Our starting design is a nanobody that sits against a largely helical patch of the bacterial ribonuclease VapC.

Here is the target: MIVLDTNVLSEIMRANPDENVLTWLDSQYVHDLHITSITVSELLYGVARLAHGKRKTALRGAIESMLDGELAGKVLAFDETAARCYAILVAQREAQGRPISSAVAQIAAICHSRDAVLATRNGKDFEATGVAVIDPWTAA

And here is the starting binder: QLQLVESGGGLVQAGGSMRLSCAASGTESVFYFGWHRQAPGKQRELVAKINVAGTDYDDSVKGRFTISRDNTKNTVYLQMNSLKVEDTAVYYCAALEGILTRERYWGQGTQVTVSS

Modelled complex:
Amino acid sequence: MIVLDTNVLSEIMRANPDENVLTWLDSQYVHDLHITSITVSELLYGVARLAHGKRKTALRGAIESMLDGELAGKVLAFDETAARCYAILVAQREAQGRPISSAVAQIAAICHSRDAVLATRNGKDFEATGVAVIDPWTAA
Amino acid sequence: QLQLVESGGGLVQAGGSMRLSCAASGTESVFYFGWHRQAPGKQRELVAKINVAGTDYDDSVKGRFTISRDNTKNTVYLQMNSLKVEDTAVYYCAALEGILTRERYWGQGTQVTVSS
Repeated sequence: MIVLDTNVLSEIMRANPDENVLTWLDSQYVHDLHITSITVSELLYGVARLAHGKRKTALRGAIESMLDGELAGKVLAFDETAARCYAILVAQREAQGRPISSAVAQIAAICHSRDAVLATRNGKDFEATGVAVIDPWTAA
Repeated sequence: QLQLVESGGGLVQAGGSMRLSCAASGTESVFYFGWHRQAPGKQRELVAKINVAGTDYDDSVKGRFTISRDNTKNTVYLQMNSLKVEDTAVYYCAALEGILTRERYWGQGTQVTVSS
């Protein structure tokens, strides 16, 4: 089980995505790919902020098609198991003097509760969370 | 199953213009279109690509070629201006249906020949 962070999806959707990211993606089975409900909110919020027009409509349509098709049944919720992981993880980071943002902690907790590997550019944000991380920009 | 049909190739004089078309069938939508070309004895190379975020071009064709799409016809175009003899190749349309799906579909190709 691999969870894609928002920055990985944003890169894939750029006009000229990083070739290492695309090569890494080509080596994956699509049915192994997941995202969190946190990433859904971040992607759709990013679209909602765009000016009305053809770009906004096209991007919303592409994201909604992905959620309804390629990622159908692949969106991982912040459920009770993840919430229990979240509480421990946040408390441990605070005790270390290394506070963690709510969004990062929720993603980490979801990944931890599902024994998932997180694909992200920001592996630094997930240090000491116990989550296995892959950086698609450097994995090839 | 997704199928791609190219059209519009042929013989053109150097400095001339030509427009290629590629119609996609067997799918409701296509995330990505690309135009590739293969000159005799060379590897197939990307010429231009388009997705929902925009377009990108190989440096050898920037300012001369324009990729565009018509989503109502599920068709991609390549407008080629100021053609050079080195643009002579078989031109292939490529497509990806979804953002994460990496199975690439190809057309059969269309010959473009630029005479001096």

Every structure and every effect on binding here comes from computation, not from a laboratory measurement. Residues are numbered sequentially along each chain, not by an antibody scheme.

The binder's CDR3 lays Ile99 and Leu100 on nonpolar target side chains, hydrogen-bonds to target Glu70, and pairs Arg102 with target Asp26. CDR2 lies along the target loop from Arg14 to Asn16, and Phe31 of CDR1 rests on target Met13. Mutations are always in the binder, and we compare each mutant with the reference, meaning the best design so far.

We begin with G54L, G98M and L100Y. Relative to the reference, they greatly weaken the predicted association. Binder Leu100 normally nestles among target Leu4, Leu33, Met66 and Leu71, while the two glycines only graze the surface. The mutant has no reliable placement, so we cannot read new contacts, but added bulk in both loops may be the problem.

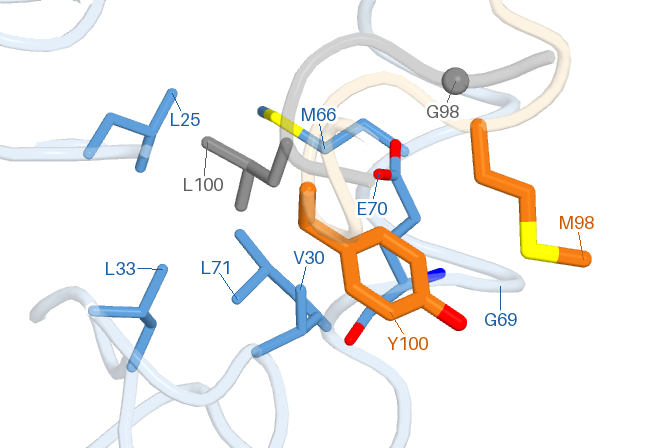
L100Y and G98M are overlaid on the reference pose near target Leu33, Met66, Glu70 and Leu71, with old side chains gray, new ones orange and target residues blue. In every panel, a dashed line is a polar contact in that particular model; the description keeps to bonds found in a majority of the models.

Next come D56N, I99K and L100Y. Their effect on predicted binding is a large reduction. In the reference, Ile99 lies against target Met13, Ala62 and Met66. Lysine would bring a charge into that greasy spot, which could be why no convincing complex emerges, although the other mutations may contribute.

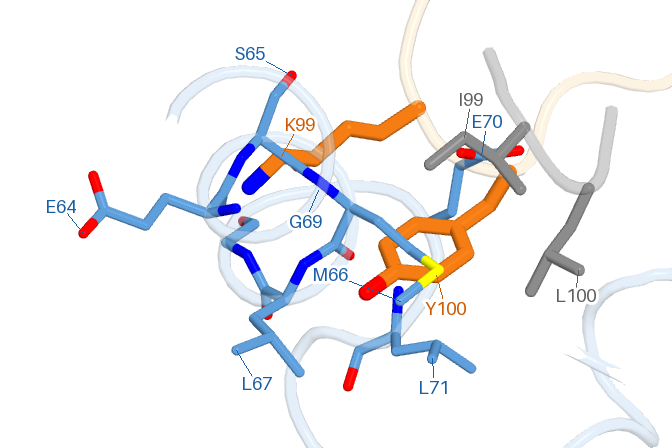
I99K and L100Y are superimposed on the reference pose beside target residues Glu64 to Leu71.

Now take K49H, N51I, A53R and G54D, all in CDR2. They are expected to strongly disfavor complex formation. Binder Lys49 ordinarily hydrogen-bonds to target Asn16, and binder Asn51 to the backbone of target Arg14. The mutant's position is uncertain, but an isoleucine side chain cannot hydrogen-bond, and the new arginine might repel that same Arg14.

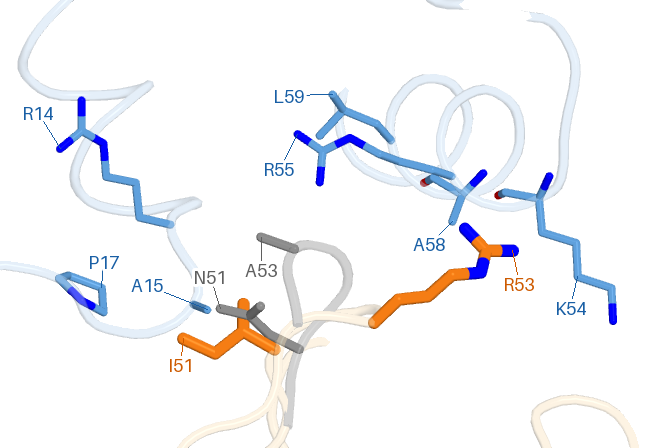
A53R and N51I are laid onto the reference pose near target Arg14, Ala15 and Arg55.

For F33M, V52A, L96R and R102L, the computed effect on binding is highly unfavorable. Binder Phe33 and Leu96 have no lasting target contact, but Val52 leans on target Ala58 and Ala62, and Arg102 supplies the salt bridge. No dependable pose remains, perhaps because one contact is trimmed and the charge pair removed.

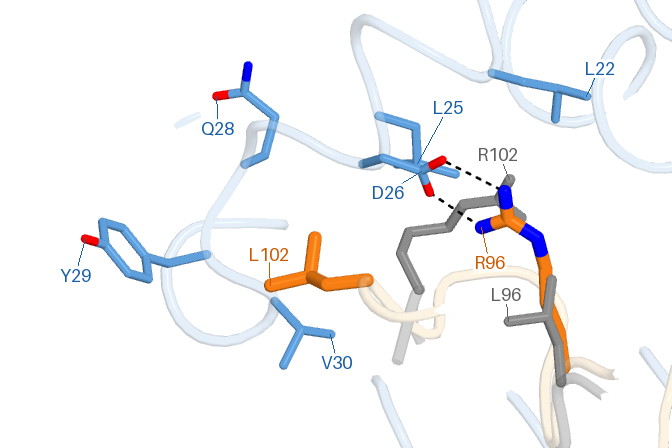
R102L and L96R are shown with target Leu22, Leu25, Asp26 and Val30.

Applied to this binder, G54E, T55I, G98P and R102S yield a much looser predicted complex. Serine offers neither arginine's charge for target Asp26 nor its long stem for target Leu25, and proline may bend CDR3 just ahead of its hydrophobic pair. These are inferences, since the mutant has no well-defined position.

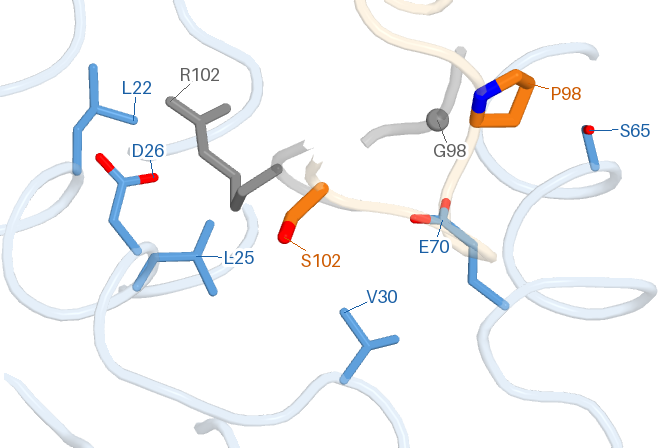
R102S and G98P are overlaid on the reference pose near target Leu25, Asp26 and Glu70.

What about F31W, V52T, L100K and R102K? They sharply weaken the modelled association, leaving no trustworthy pose. Three swaps roughly conserve shape or chemistry, whereas L100K puts a charge where target leucines and a methionine surround the old side chain. That makes it the natural suspect, though it is not tested alone.

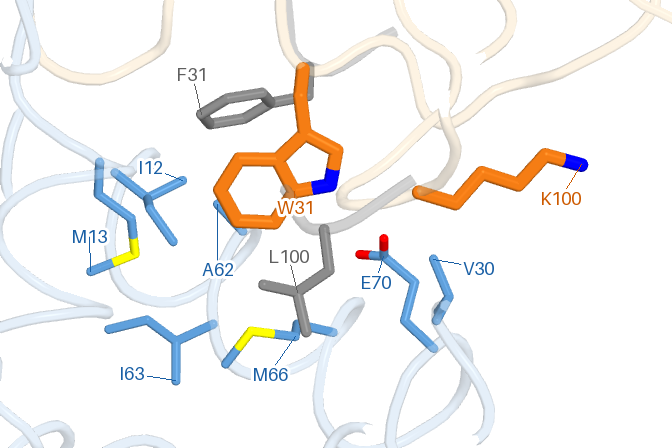
L100K and F31W are placed on the reference pose near target Met13, Val30 and Met66.

With V52Y, D56N and L100K, the effect is a steep reduction in predicted binding. Again the binder cannot be placed reliably. Besides the lysine, we have a large tyrosine where the compact binder Val52 meets the target helix, and it may not fit.

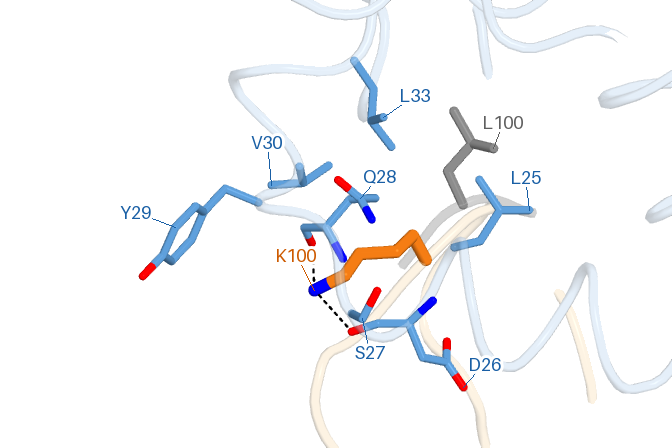
L100K appears with target Leu25, Val30 and Leu33.

K49E, V52T, I99F and L100K together are predicted to disfavor complex formation heavily. Glutamate cannot donate lysine's hydrogen bond to target Asn16, and both hydrophobic anchors of CDR3 change at once. All three mutants carrying L100K lack a credible pose, consistent with a cost for burying charge.

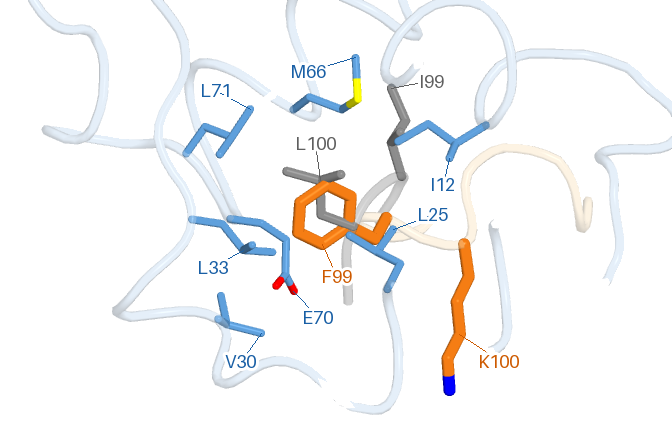
I99F and L100K are drawn with target Ile12, Leu33, Met66 and Leu71.

For the pair N51T and A53Y, the computed effect on binding is unfavorable. Tyrosine extends alanine's contact with target Arg14 to Met13 and Leu59. But threonine merely brushes the target loop, giving up the bond to the Arg14 backbone, and binder Asp56 stops packing against target Asn16. The extra surface apparently does not repay those losses.

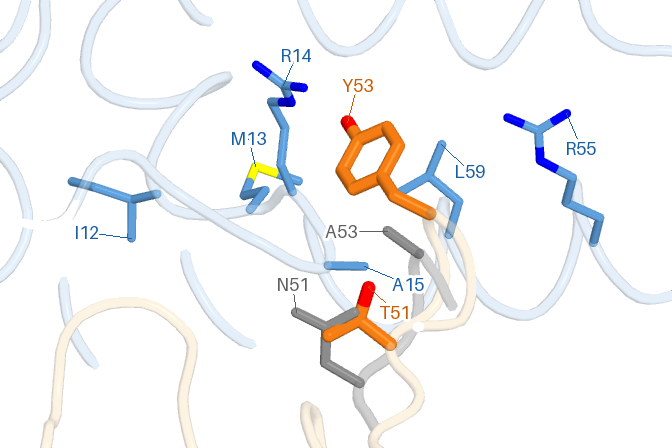
A53Y and N51T are shown beside target Met13, Arg14, Ala15 and Leu59.

F31V, D56Q and R102V yield what is predicted to be a far looser binder. Small valines replace the ring that covers target Met13 and the arginine that pairs with target Asp26, while the partner of target Asn16 grows longer. The resulting geometry is unresolved, plausibly because all three loops lose support.

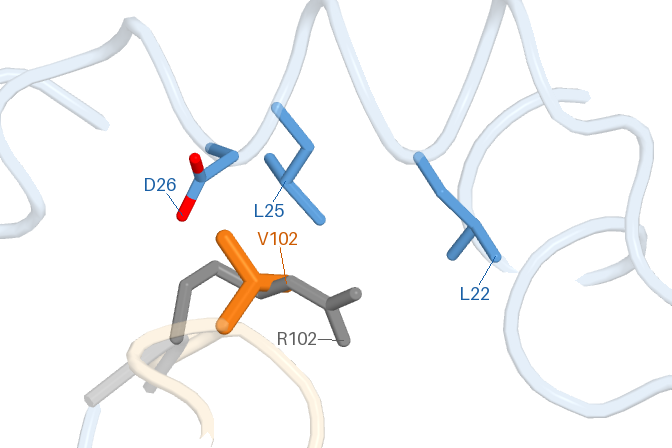
R102V is seen with target Leu22, Leu25 and Asp26.

Relative to the reference, K49L, N51V, T55N and G98I greatly weaken the predicted association. Leucine and valine cannot reproduce the side-chain hydrogen bonds that the binder makes to target Asn16 and the Arg14 backbone. No clear pose is found, and my reading is that this target loop prefers polar partners at those two positions.

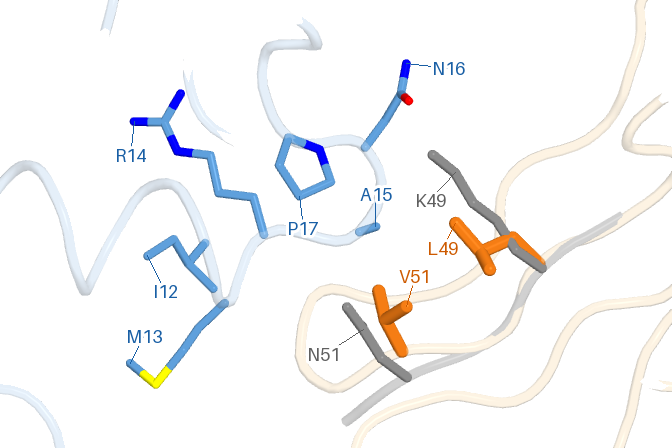
N51V and K49L are superimposed on the reference pose along target Ile12 to Pro17.

Consider G54R with T101H. The effect on modelled binding is a large reduction. Binder Thr101 holds target Glu70 through both its backbone and its hydroxyl, a geometry that histidine may not match. Arginine could also crowd target Ala15, which the glycine only skims. Without a reliable complex, we cannot separate these explanations.

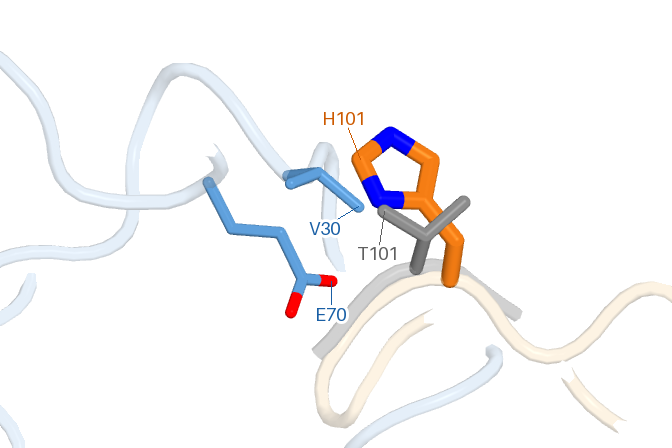
T101H is shown with target Val30 and Glu70.

N51D and L100F are expected to disfavor complex formation. Phenylalanine keeps most of leucine's neighbors and reaches target Val30, but leaves Met66. Aspartate bonds to the backbone of target Ala15 instead of Arg14. The whole binder shifts, gaining some contacts while its Lys49 lets go of target Asn16 and its Val52 leaves target Ala58. That seems a poor trade.

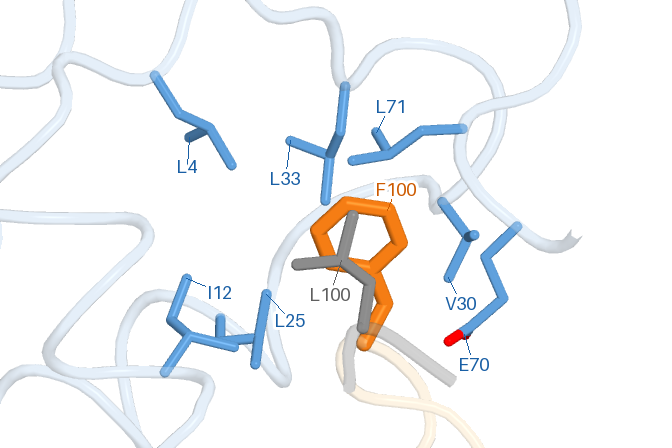
L100F is drawn among target Leu4, Val30, Leu33, Glu70 and Leu71.

For V52P and D56Y, the computed effect on binding is highly favorable. Proline keeps valine's contact with target Ala58 and exchanges Ala62 for Leu59. Tyrosine lies against target Asn16 without aspartate's hydrogen bond. Elsewhere, binder Phe31 reaches target Ala62, Ile99 reaches target Ile63, and Asn51 bonds to the target's Met13 backbone, although Arg102 loses its packing against target Asp26. Proline may stiffen CDR2 in a useful shape while tyrosine supplies a broad face, but neither can take sole credit. Both carry forward into the new reference.

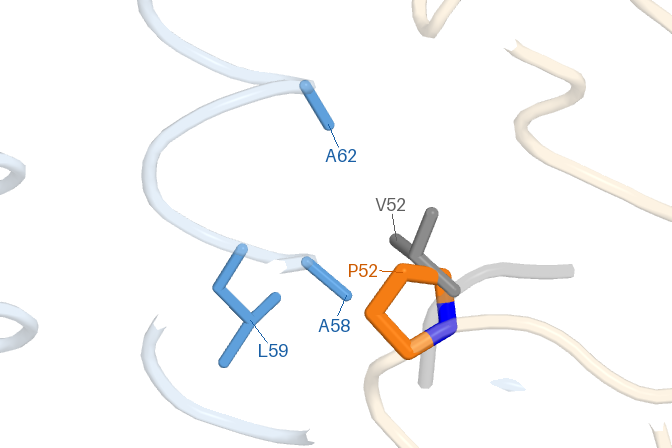
V52P is shown against target Ala58, Leu59 and Ala62.

Applied to that reference, S29Y, Y32E, T55A and E97V yield a tighter predicted binder. Where serine hardly reaches target Ser65, binder Tyr29 rests on both Ala62 and Ser65. The other three positions make little or no contact. CDR3 gains packing against target Glu70 and Val30, while the recently added Met13 backbone bond and Ile63 contact disappear. An aromatic ring covering the helix is a plausible explanation, though not an isolated one. We keep all four.

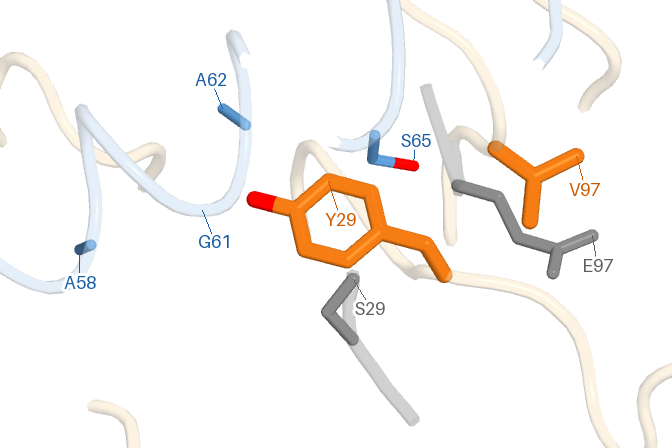
S29Y and E97V are shown with target Ala58, Gly61, Ala62 and Ser65.

Now we try A53G, G54R, G98A and R102P. Judged against the updated reference, their effect is a large drop in predicted binding. Glycine removes the methyl group that touches target Arg14. Proline removes an arginine that lies along target Leu22 and Leu25 and pairs with Asp26, and may distort CDR3 too. Either could help explain why no pose is convincing.

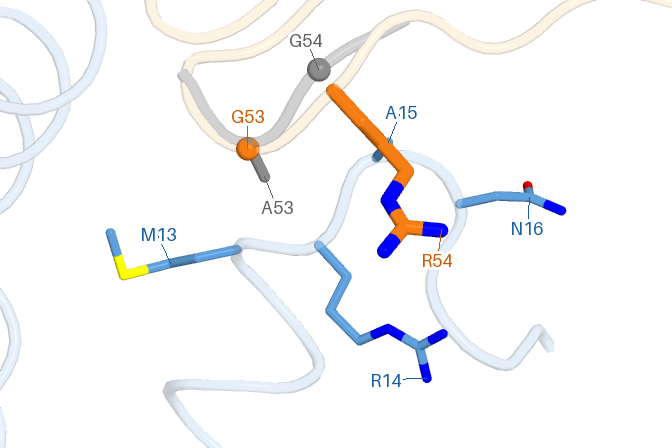
A53G and G54R are overlaid on the reference pose beside target Met13 to Asn16.

E28G, F33M and L96I are predicted to favor complex formation. None of these positions touches the target steadily, before or after, and binder Phe31 loses its contact with target Ala62, so the contacts do not explain the gain. An effect on loop shape is possible. All three join the reference, including F33M, which we saw earlier in a losing combination.

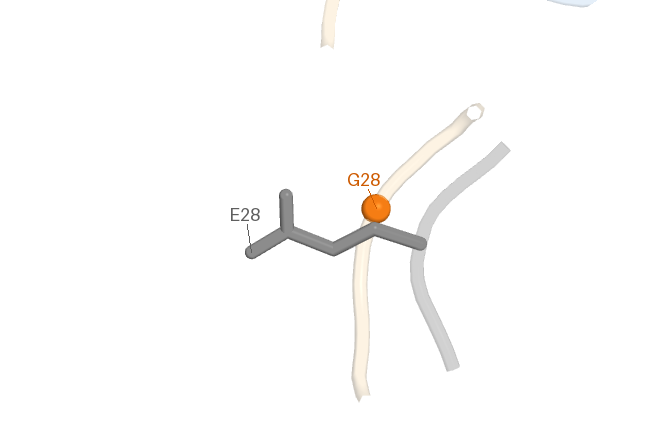
E28G is shown with no target residue near enough to draw.

For N51W, P52V and A53Y, the computed effect on binding is strongly unfavorable. Tryptophan lies on target Arg14 and Ala15 and bonds to the Met13 backbone rather than that of Arg14. Tyrosine trades target Arg14 for Met13 and Leu59, and valine keeps proline's neighbors. Despite new bonds to the target backbone elsewhere, binder Lys49 and Tyr56 lose their packing against target Asn16, and Leu100 leaves target Met66. Two bulky rings, without proline's rigidity, may unseat the interface.

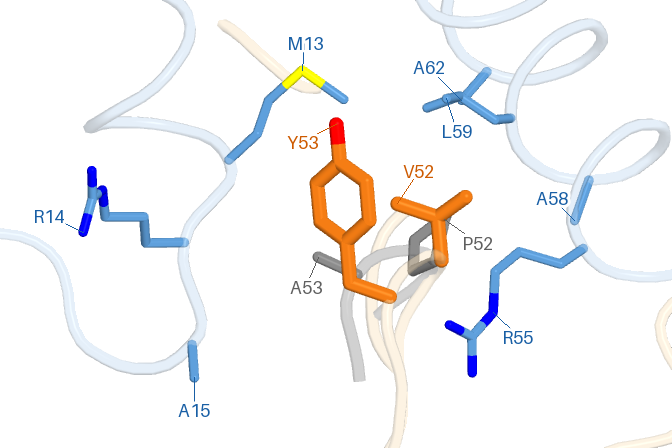
P52V and A53Y are drawn with target Met13, Arg14, Ala58 and Leu59.

The best design overall therefore carries E28G, S29Y, Y32E, F33M, V52P, T55A, D56Y, L96I and E97V. It is predicted to bind far better than the start, with a confidently modelled interface.

Here is its sequence: QLQLVESGGGLVQAGGSMRLSCAASGTGYVFEMGWHRQAPGKQRELVAKINPAGAYYDDSVKGRFTISRDNTKNTVYLQMNSLKVEDTAVYYCAAIVGILTRERYWGQGTQVTVSS

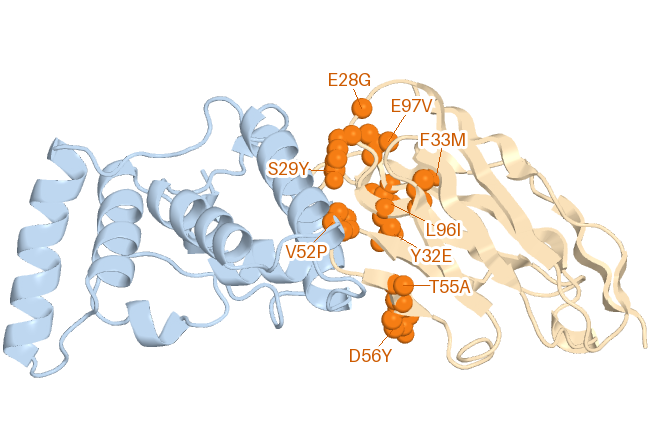
The whole final complex is shown with the target pale blue, the binder pale orange and side chains that differ from the start as orange spheres.

So what does this target want? The predictions favor a CDR3 with aliphatic Ile99 and Leu100 on the nonpolar surface around target Met66, Thr101 hydrogen-bonding to target Glu70, and Arg102 pairing with target Asp26. In CDR2 they favor polar Lys49 and Asn51 and a small Ala53 along the target loop, with compact Pro52 on the helix and Tyr56 against target Asn16. In CDR1 they favor aromatic rings, Tyr29 over target Ala62 and Ser65, and Phe31 on target Met13.

Because the mutations always come in groups, the cautions are inferences too. In the binder, the predictions argue against charge at positions 99 and 100, rings at 51, 53 and 100, replacing Gly54 or Gly98, and giving up Thr101 or Arg102. Added surface appears to help when the existing hold on target Asn16, Asp26, Met66 and Glu70 survives.